# Side-chain swaps in a minibinder against a NUDIX domain protein

This site on a NUDIX domain protein from Alphaproteobacteria mixes positively charged lysines and arginines with nonpolar side chains and exposed loop backbone. A binder must cover that varied surface while compensating the polar groups it takes away from water.

Target sequence: MSLARSIMAHDVSWLQGLSGLFVKPARLQIAALCVRPGEVETEVLLVSTRDTGRMILPKGWPEKNKKAYETAVIEAYEEAGVVGRSDPRAMGSFRAFKGLASGLKIRTKVLVFKLQFEKQLNKFPEVGQRKCVWAPVSEAIEMADETGLKRFLRRHRAEIG

Starting binder, a helical design of 63 residues: MDEDEALIRAVNAMNEARDTTDPEKRKALTKIAKDAYEMLVEKFGYDDPTLDKYVDDFFAELQ

Modelled complex:
């Protein structure tokens, strides 16, 4: 019965190698969860995607010969002008999708590093290209446009501050 | 150890291995990273060219 149910779960309308065709491997991305003190609760930074305006974390692909948390620091600076200090240990991960220029989407695994905010610059590589919003964690959960990010923020809320 | 824990362990070990100046600690952390990455591939079926290249670059850097 259990084998038959497993086969039936994958049998619908798909060919051999369904896991390979149906579920593409995730691609690793590195994100910064920038935090700063707020009036009532800790605030976190969300940025819009440049194409569809979805509210997400600053993030990008891992860079050759860089520590992952260095990528998080770089992305926060490049996308939002944030300067801060990253925790060298990842706090967790979540699954998401990234749109490609072709219109296709790929699965991503987003590994998150907490970054303590120090200052925000007015001149930085992507100035004017993205909406940058600091919001209390409770509001950021509602603003986030990725189900995985919403769940991540809820799960780690105590750790965020 | 679940998938997320294995990914976190691999990446954190690689970061710490790059940061340390202690050769024995680096060797231990490199083994931790290798074992966690192998678990991602062998147990959890990872086929992620981005992760694979990141891991390959790490090992090349530390040789």
């Amino acid at each position: 019965m259990s084998l038959a149910r497993s086969i039936m779960a994958h049998d619908v309308s798909w060919l051999q190698g369904l896991s390979g065709l149906f579920v593409k491997p995730a691609r690793l991305q590195i994100a910064a969860l920038c935090v700063r003190p707020g009036e009532v609760e800790t605030e976190v930074l969300l940025v819009s995607t440049r194409d569809t305006g979805r509210m997400i974390l600053p993030k990008g692909w891992p860079e050759k010969n860089k520590k992952a948390y260095e990528t998080a620091v770089i992305e926060a600076y490049e996308e939002a002008g944030v300067v801060g200090r990253s925790d060298p240990r990842a706090m967790g991960s979540f699954r998401a999708f990234k749109g490609l220029a072709s219109g296709l989407k790929i699965r991503t695994k987003v590994l998150v590093f907490k970054l303590q905010f120090e200052k925000q610059l007015n001149k930085f590589p992507e100035v004017g290209q993205r909406k940058c919003v600091w919001a209390p964690v409770s509001e950021a959960i509602e603003m986030a446009d990725e189900t995985g990010l919403k769940r991540f923020l809820r799960r780690h809320r105590a750790e965020i501050g | 150890m679940d998938e997320d824990e294995a990914l976190i362990r691999a990446v954190n070990a690689m970061n710490e291995a790059r940061d340390t100046t202690d050769p024995e600690k680096r060797k231990a952390l490199t083994k931790i990273a290798k074992d966690a990455y192998e678990m991602l591939v062998e147990k959890f079926g990872y086929d992620d060219p981005t992760l694979d290249k990141y891991v390959d670059d790490f090992f090349a850097e530390l040789q």

Every structure, gain and loss described here is a computational estimate, not a measurement. Each trial makes a swap in the parent, the best design so far, and is judged against it.

Trial 1. L7Y is computed to be strongly unfavorable. In the parent, Leu7 of helix 1 rests against target Leu28 and Lys109. The variant cannot be placed reliably on the target, so its contacts are unknown, but a rigid ring with a polar tip may fit poorly where leucine sits.

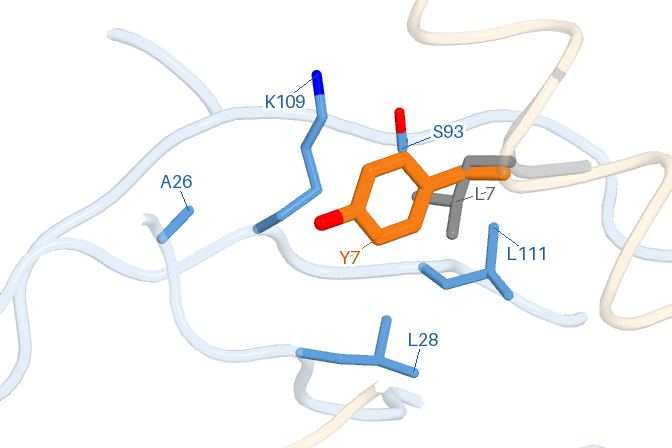
L7Y, with the old side chain gray, the new one orange, and target residues including Leu28, Lys109 and Leu111 blue. Each close-up shows one of several predicted models, with close polar atoms joined by dashes; the discussion ignores those that don't recur across predictions.

Trial 2. With L7R, the design is expected to be a much weaker binder, and again no dependable complex emerges. Arginine would bring a long, positive side chain beside target Lys109 and nonpolar Leu28, probably mismatching both shape and charge.

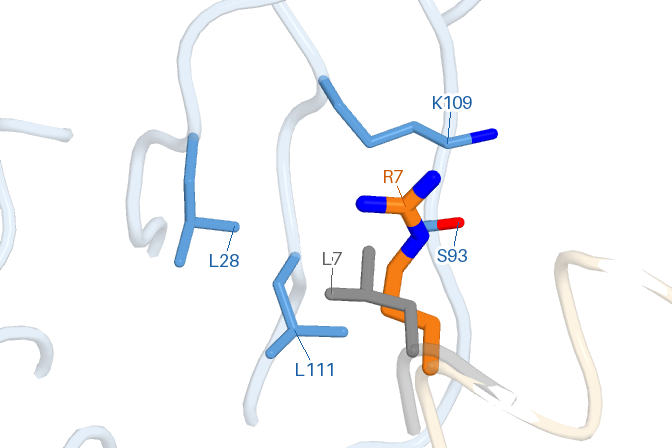
L7R beside target Leu28, Ser93, Lys109 and Leu111.

Trial 3. The swap L51P is computed to be unfavorable. Binder Leu51, in helix 3, only grazes target Leu28, yet the variant's placement becomes uncertain. Proline lacks a backbone amide hydrogen and may distort the helix that presents neighboring interface residues.

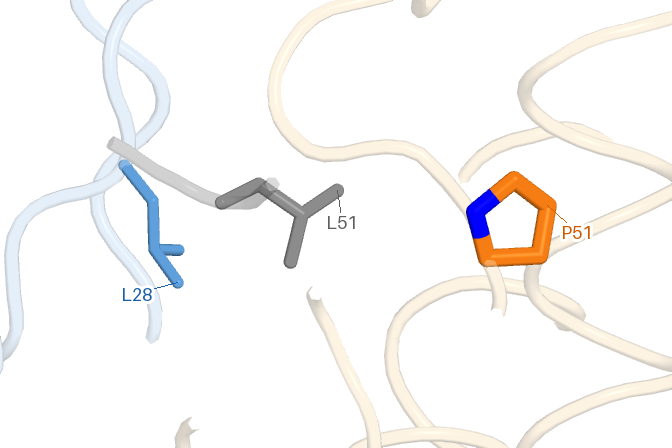
L51P with target Leu28.

Trial 4. Y54R is expected to give a far weaker binder. Tyr54 of binder helix 3 lies against target Pro62 and hydrogen-bonds to the backbone of target Lys66 and Ala68. The variant has no reliable binding geometry. Arginine can donate hydrogen bonds, but presumably cannot replace a ring that both packs and holds a hydroxyl in place.

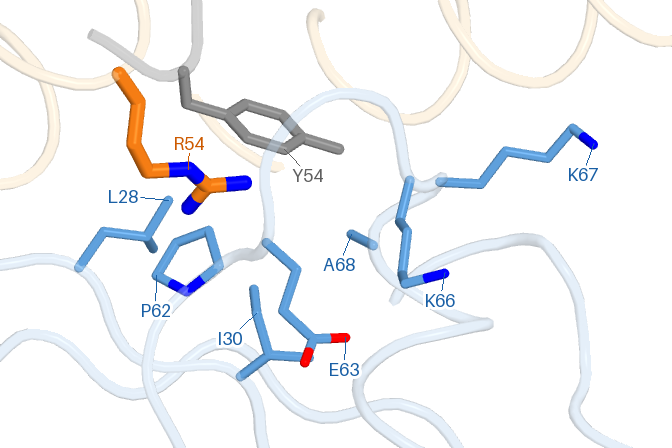
Y54R among target residues including Pro62, Lys66 and Ala68.

Trial 5. In helix 1, R18V is computed to be highly unfavorable. Binder Arg18 hydrogen-bonds to the backbone of target Lys66 and lies along target Lys67. Valine's short side chain cannot form that bond, which may explain why the variant is not convincingly docked.

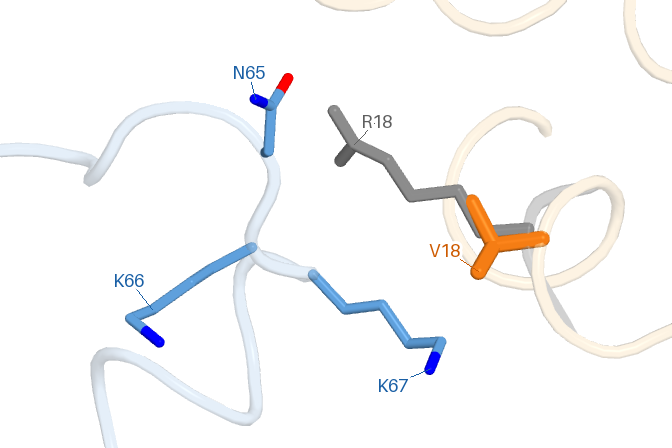
R18V near target Asn65, Lys66 and Lys67.

Trial 6. R18D is also expected to be a much weaker binder, with no trustworthy placement. An acid might seem suited to target Lys67, but aspartate cannot donate a hydrogen bond to a backbone carbonyl. Both swaps suggest that this position needs arginine's reach and donor groups.

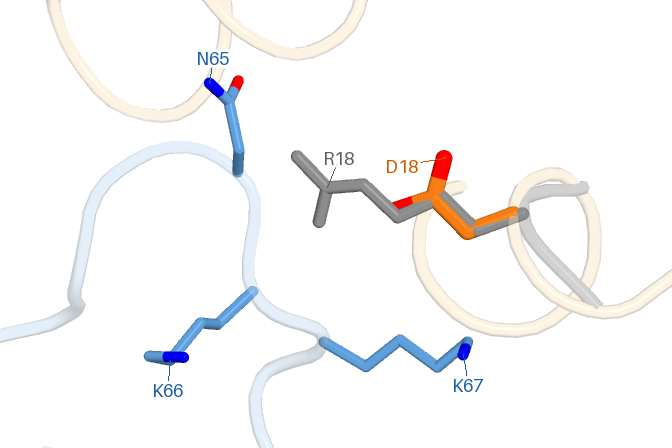
R18D beside target Asn65, Lys66 and Lys67.

Trial 7. T50W is computed to be unfavorable. Thr50 of binder helix 3 touches target Leu28 and Pro62. Tryptophan keeps these contacts, reaches target Ala68 and hydrogen-bonds to the backbone of target Glu63, but the binder shifts. Its Asn12 gains packing with target Ala90, and its Tyr46 meets target Lys109 and bonds to the backbone of target Ala26. Meanwhile, binder Asp4 loses its hydrogen bond to target Ser93, and binder Asn15 loses contact with target Lys67 and its bond to the target's Ala68 backbone. The losses apparently outweigh the gains.

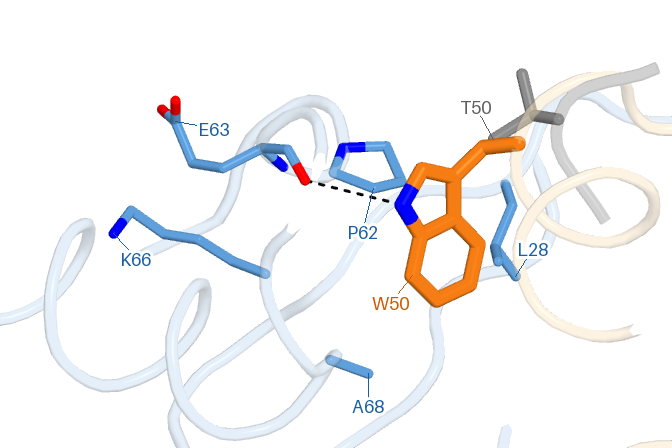
T50W with target Leu28, Pro62, Glu63, Lys66 and Ala68.

Trial 8. A far weaker binder is expected from D4K. Asp4 of binder helix 1 hydrogen-bonds to target Ser93 and forms a salt bridge with target Lys109. Reversing the charge probably turns attraction into repulsion, and the variant finds no well-defined position.

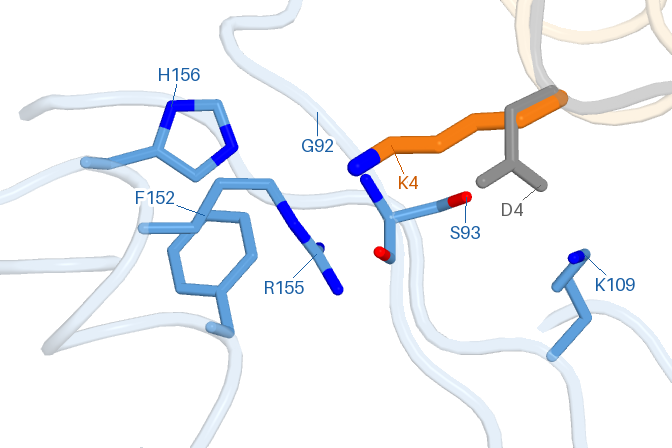
D4K near target residues including Ser93, Lys109 and Arg155.

Trial 9. D4E is computed to be favorable. Glutamate retains the hydrogen bond to target Ser93, adds one to that residue's backbone, and pairs with target Arg155 in place of Lys109. The extra methylene seems to carry the same charge to a better location. This variant becomes the parent.

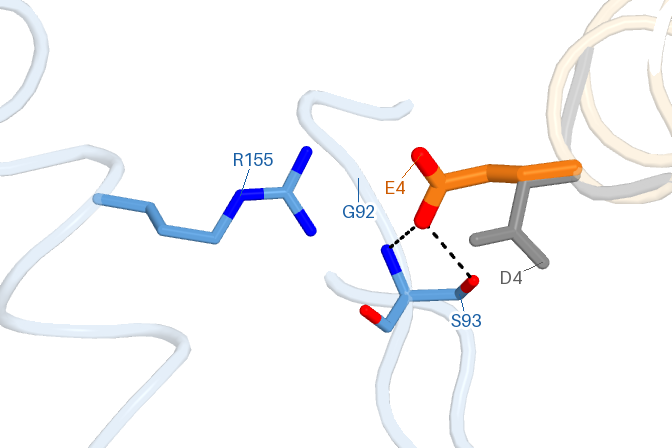
D4E with target Gly92, Ser93 and Arg155.

Trial 10. L7V is expected to be a much weaker binder. In the new parent, Leu7 rests against target Lys109; with valine, the complex is uncertain. Valine is nonpolar but shorter and less suited to helices. Together with tyrosine and arginine, it suggests that leucine's particular shape matters.

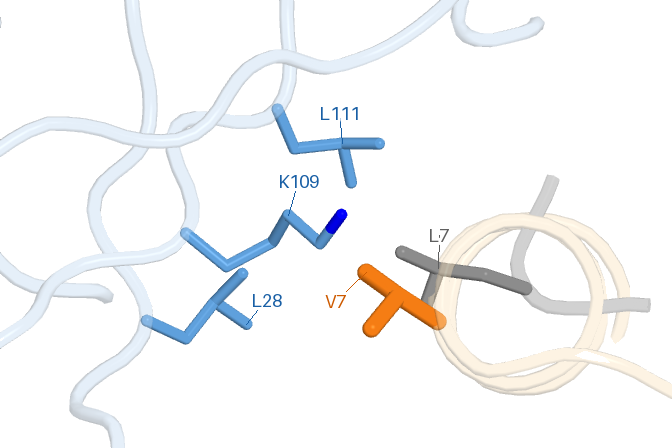
L7V beside target Leu28, Lys109 and Leu111.

Trial 11. The swap D19L is computed to be strongly unfavorable. Binder Asp19, in helix 1, packs and forms a salt bridge with target Lys67, and hydrogen-bonds to target Tyr69. Leucine can make neither polar interaction, a likely reason why no credible binding arrangement appears.

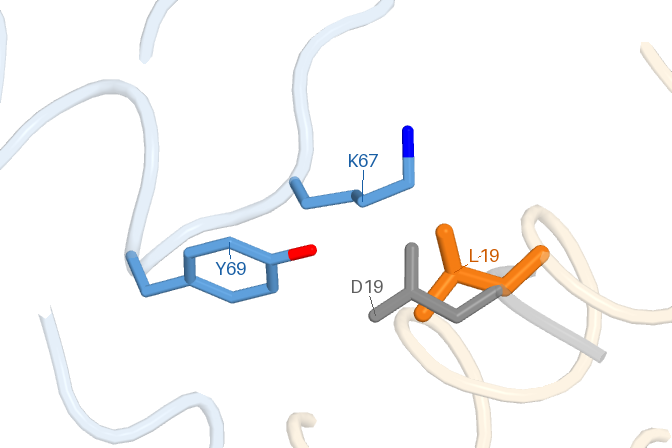
D19L with target Lys67 and Tyr69.

Trial 12. With D48Q, a far weaker binder is expected. Asp48, in a binder loop, sits against target Arg27 and hydrogen-bonds to the backbone of target Leu28. The variant's contacts are unresolved, but glutamine's extra length may misalign that bond, and losing the charge near arginine may also matter.

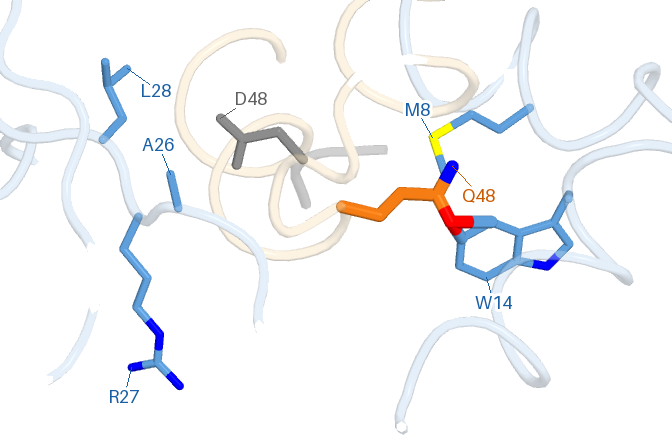
D48Q among target residues including Ala26, Arg27 and Leu28.

Trial 13. D57Q is computed to be very unfavorable, and the variant cannot be positioned with confidence. Asp57 of binder helix 3 touches target Lys64 without a modelled salt bridge. Looser electrostatic attraction may contribute, but that contact alone does not explain so large an effect.

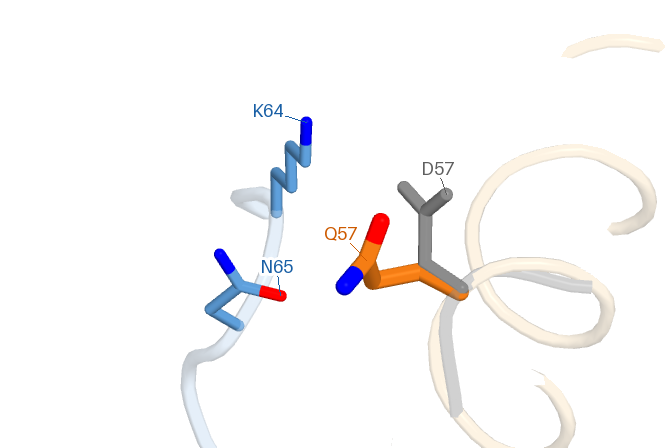
D57Q near target Lys64 and Asn65.

Trial 14. N12E is expected to yield a much weaker binder. Asn12 of binder helix 1 lies against target Arg89 and hydrogen-bonds to the backbone of target Ala90. Despite the nearby positive charge, glutamate gives no reliable complex. The backbone bond may require asparagine's shorter reach or its amide donor.

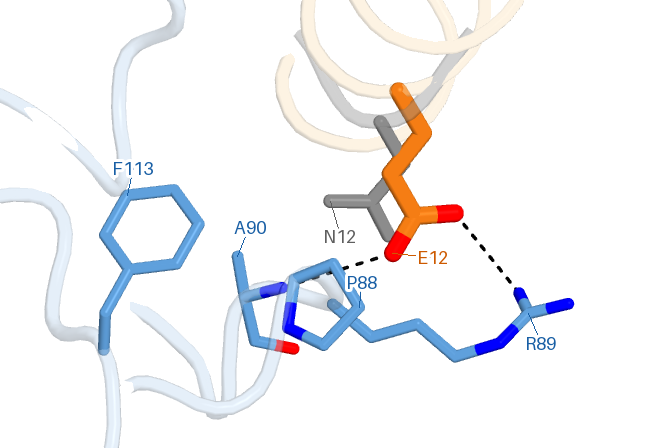
N12E with target Pro88, Arg89, Ala90 and Phe113.

Trial 15. At the start of helix 3, P49Q is computed to be highly unfavorable. Binder Pro49 leans on target Arg27, whereas the variant's docking is uncertain. Proline's ring plausibly supplies a compact contact surface and restrains the turn into the helix.

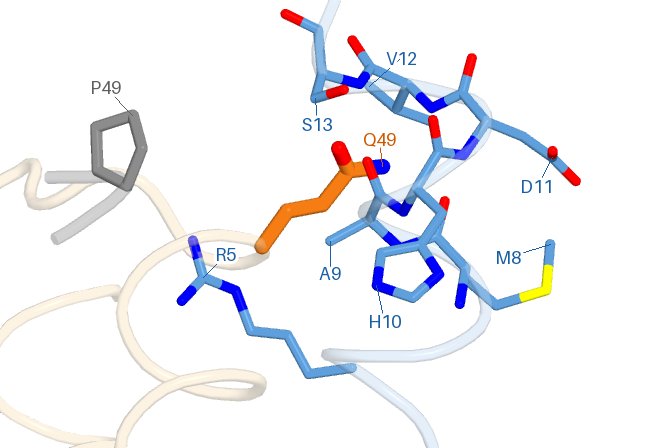
P49Q with target residues including Met8, Ala9 and His10.

Trial 16. F59L is expected to be a stronger binder. Neither side chain at this helix 3 position touches the target consistently, so contacts do not explain the gain. Leucine may suit the binder's own packing better. The parent now carries D4E/F59L.

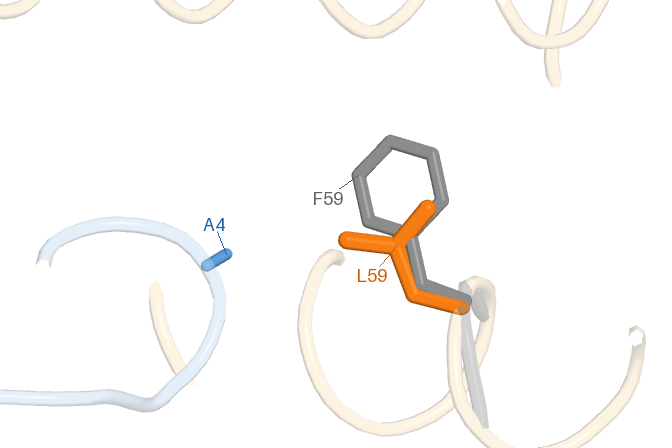
F59L shown with target Ala4.

Trial 17. L59G is computed to be strongly unfavorable. Binder Leu59 has no lasting target contact to lose, yet glycine leaves the complex poorly defined. Removing the side chain may loosen helix 3, so the position seems to prefer moderate nonpolar bulk.

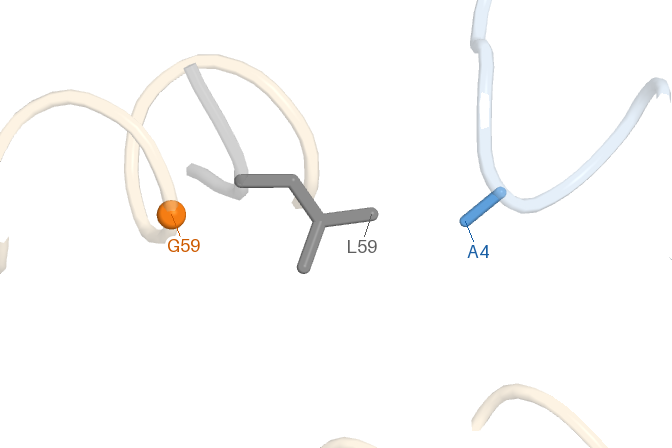
L59G shown with target Ala4.

Trial 18. A much weaker binder is expected with N15H. Asn15 of binder helix 1 fits against target Lys67 and Tyr69 and hydrogen-bonds to the backbone of target Ala68 and Pro88. Histidine yields no secure placement, probably because its ring cannot reproduce the compact amide's bonding geometry.

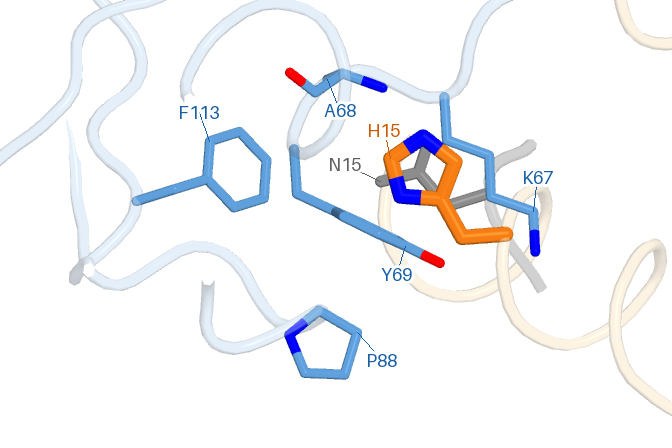
N15H among target Lys67, Ala68, Tyr69, Pro88 and Phe113.

Trial 19. D47Q is computed to be favorable. Binder loop residue Asp47 only brushes target Pro25 and Ala26. Gln47 packs against that proline, and its backbone hydrogen-bonds to the backbone of target Ala26. Binder Tyr46 also gains contact with target Lys109, and binder Asp48 with target Leu28, suggesting that the whole loop settles closer. The swap is kept.

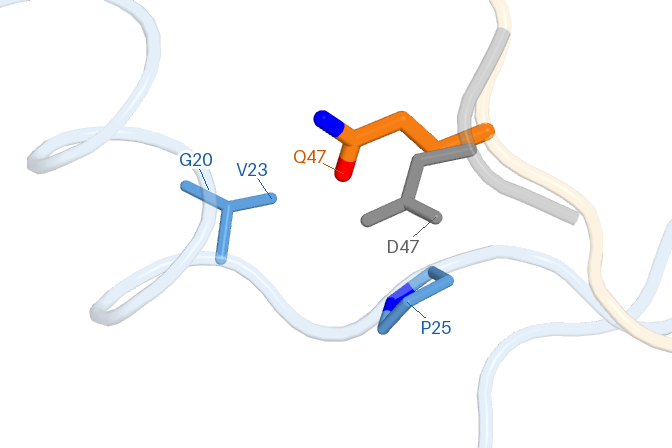
D47Q near target Gly20, Val23 and Pro25.

The best design overall carries D4E/D47Q/F59L and is expected to be a far stronger binder than the start.

Final sequence: MDEEEALIRAVNAMNEARDTTDPEKRKALTKIAKDAYEMLVEKFGYQDPTLDKYVDDFLAELQ

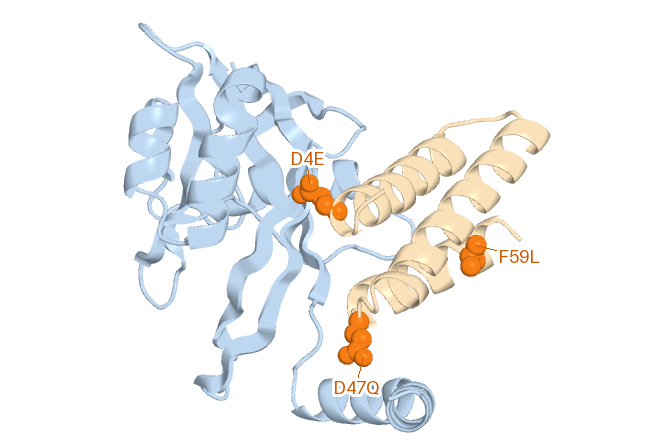
The final complex, with the target pale blue, the binder pale orange and the side chains changed by D4E/D47Q/F59L as orange spheres.

Along binder helix 1, the predictions favor glutamate at position 4 to reach target Ser93 and Arg155, leucine at 7 for packing, and aspartate at 19 for target Lys67 and Tyr69. Binder Asn12, Asn15 and Arg18 supply hydrogen bonds to the target backbone. Binder Glu3 adds salt bridges, and Ile8 and Val11 add nonpolar contact, although these positions are untested.

Elsewhere in the binder, the predictions favor glutamine at 47, aspartate at 48 and proline at 49 against the target stretch from Pro25 to Leu28. They also favor compact threonine at binder position 50, tyrosine's ring and hydroxyl at 54, and aspartate at 57, with leucines at 51 and 59 that may support the helix. They disfavor positive charge near target Lys109, a bulky ring at binder position 7 or 50, proline at 51 or glycine at 59, and trading a backbone hydrogen bond for an acid merely because the target surface is basic.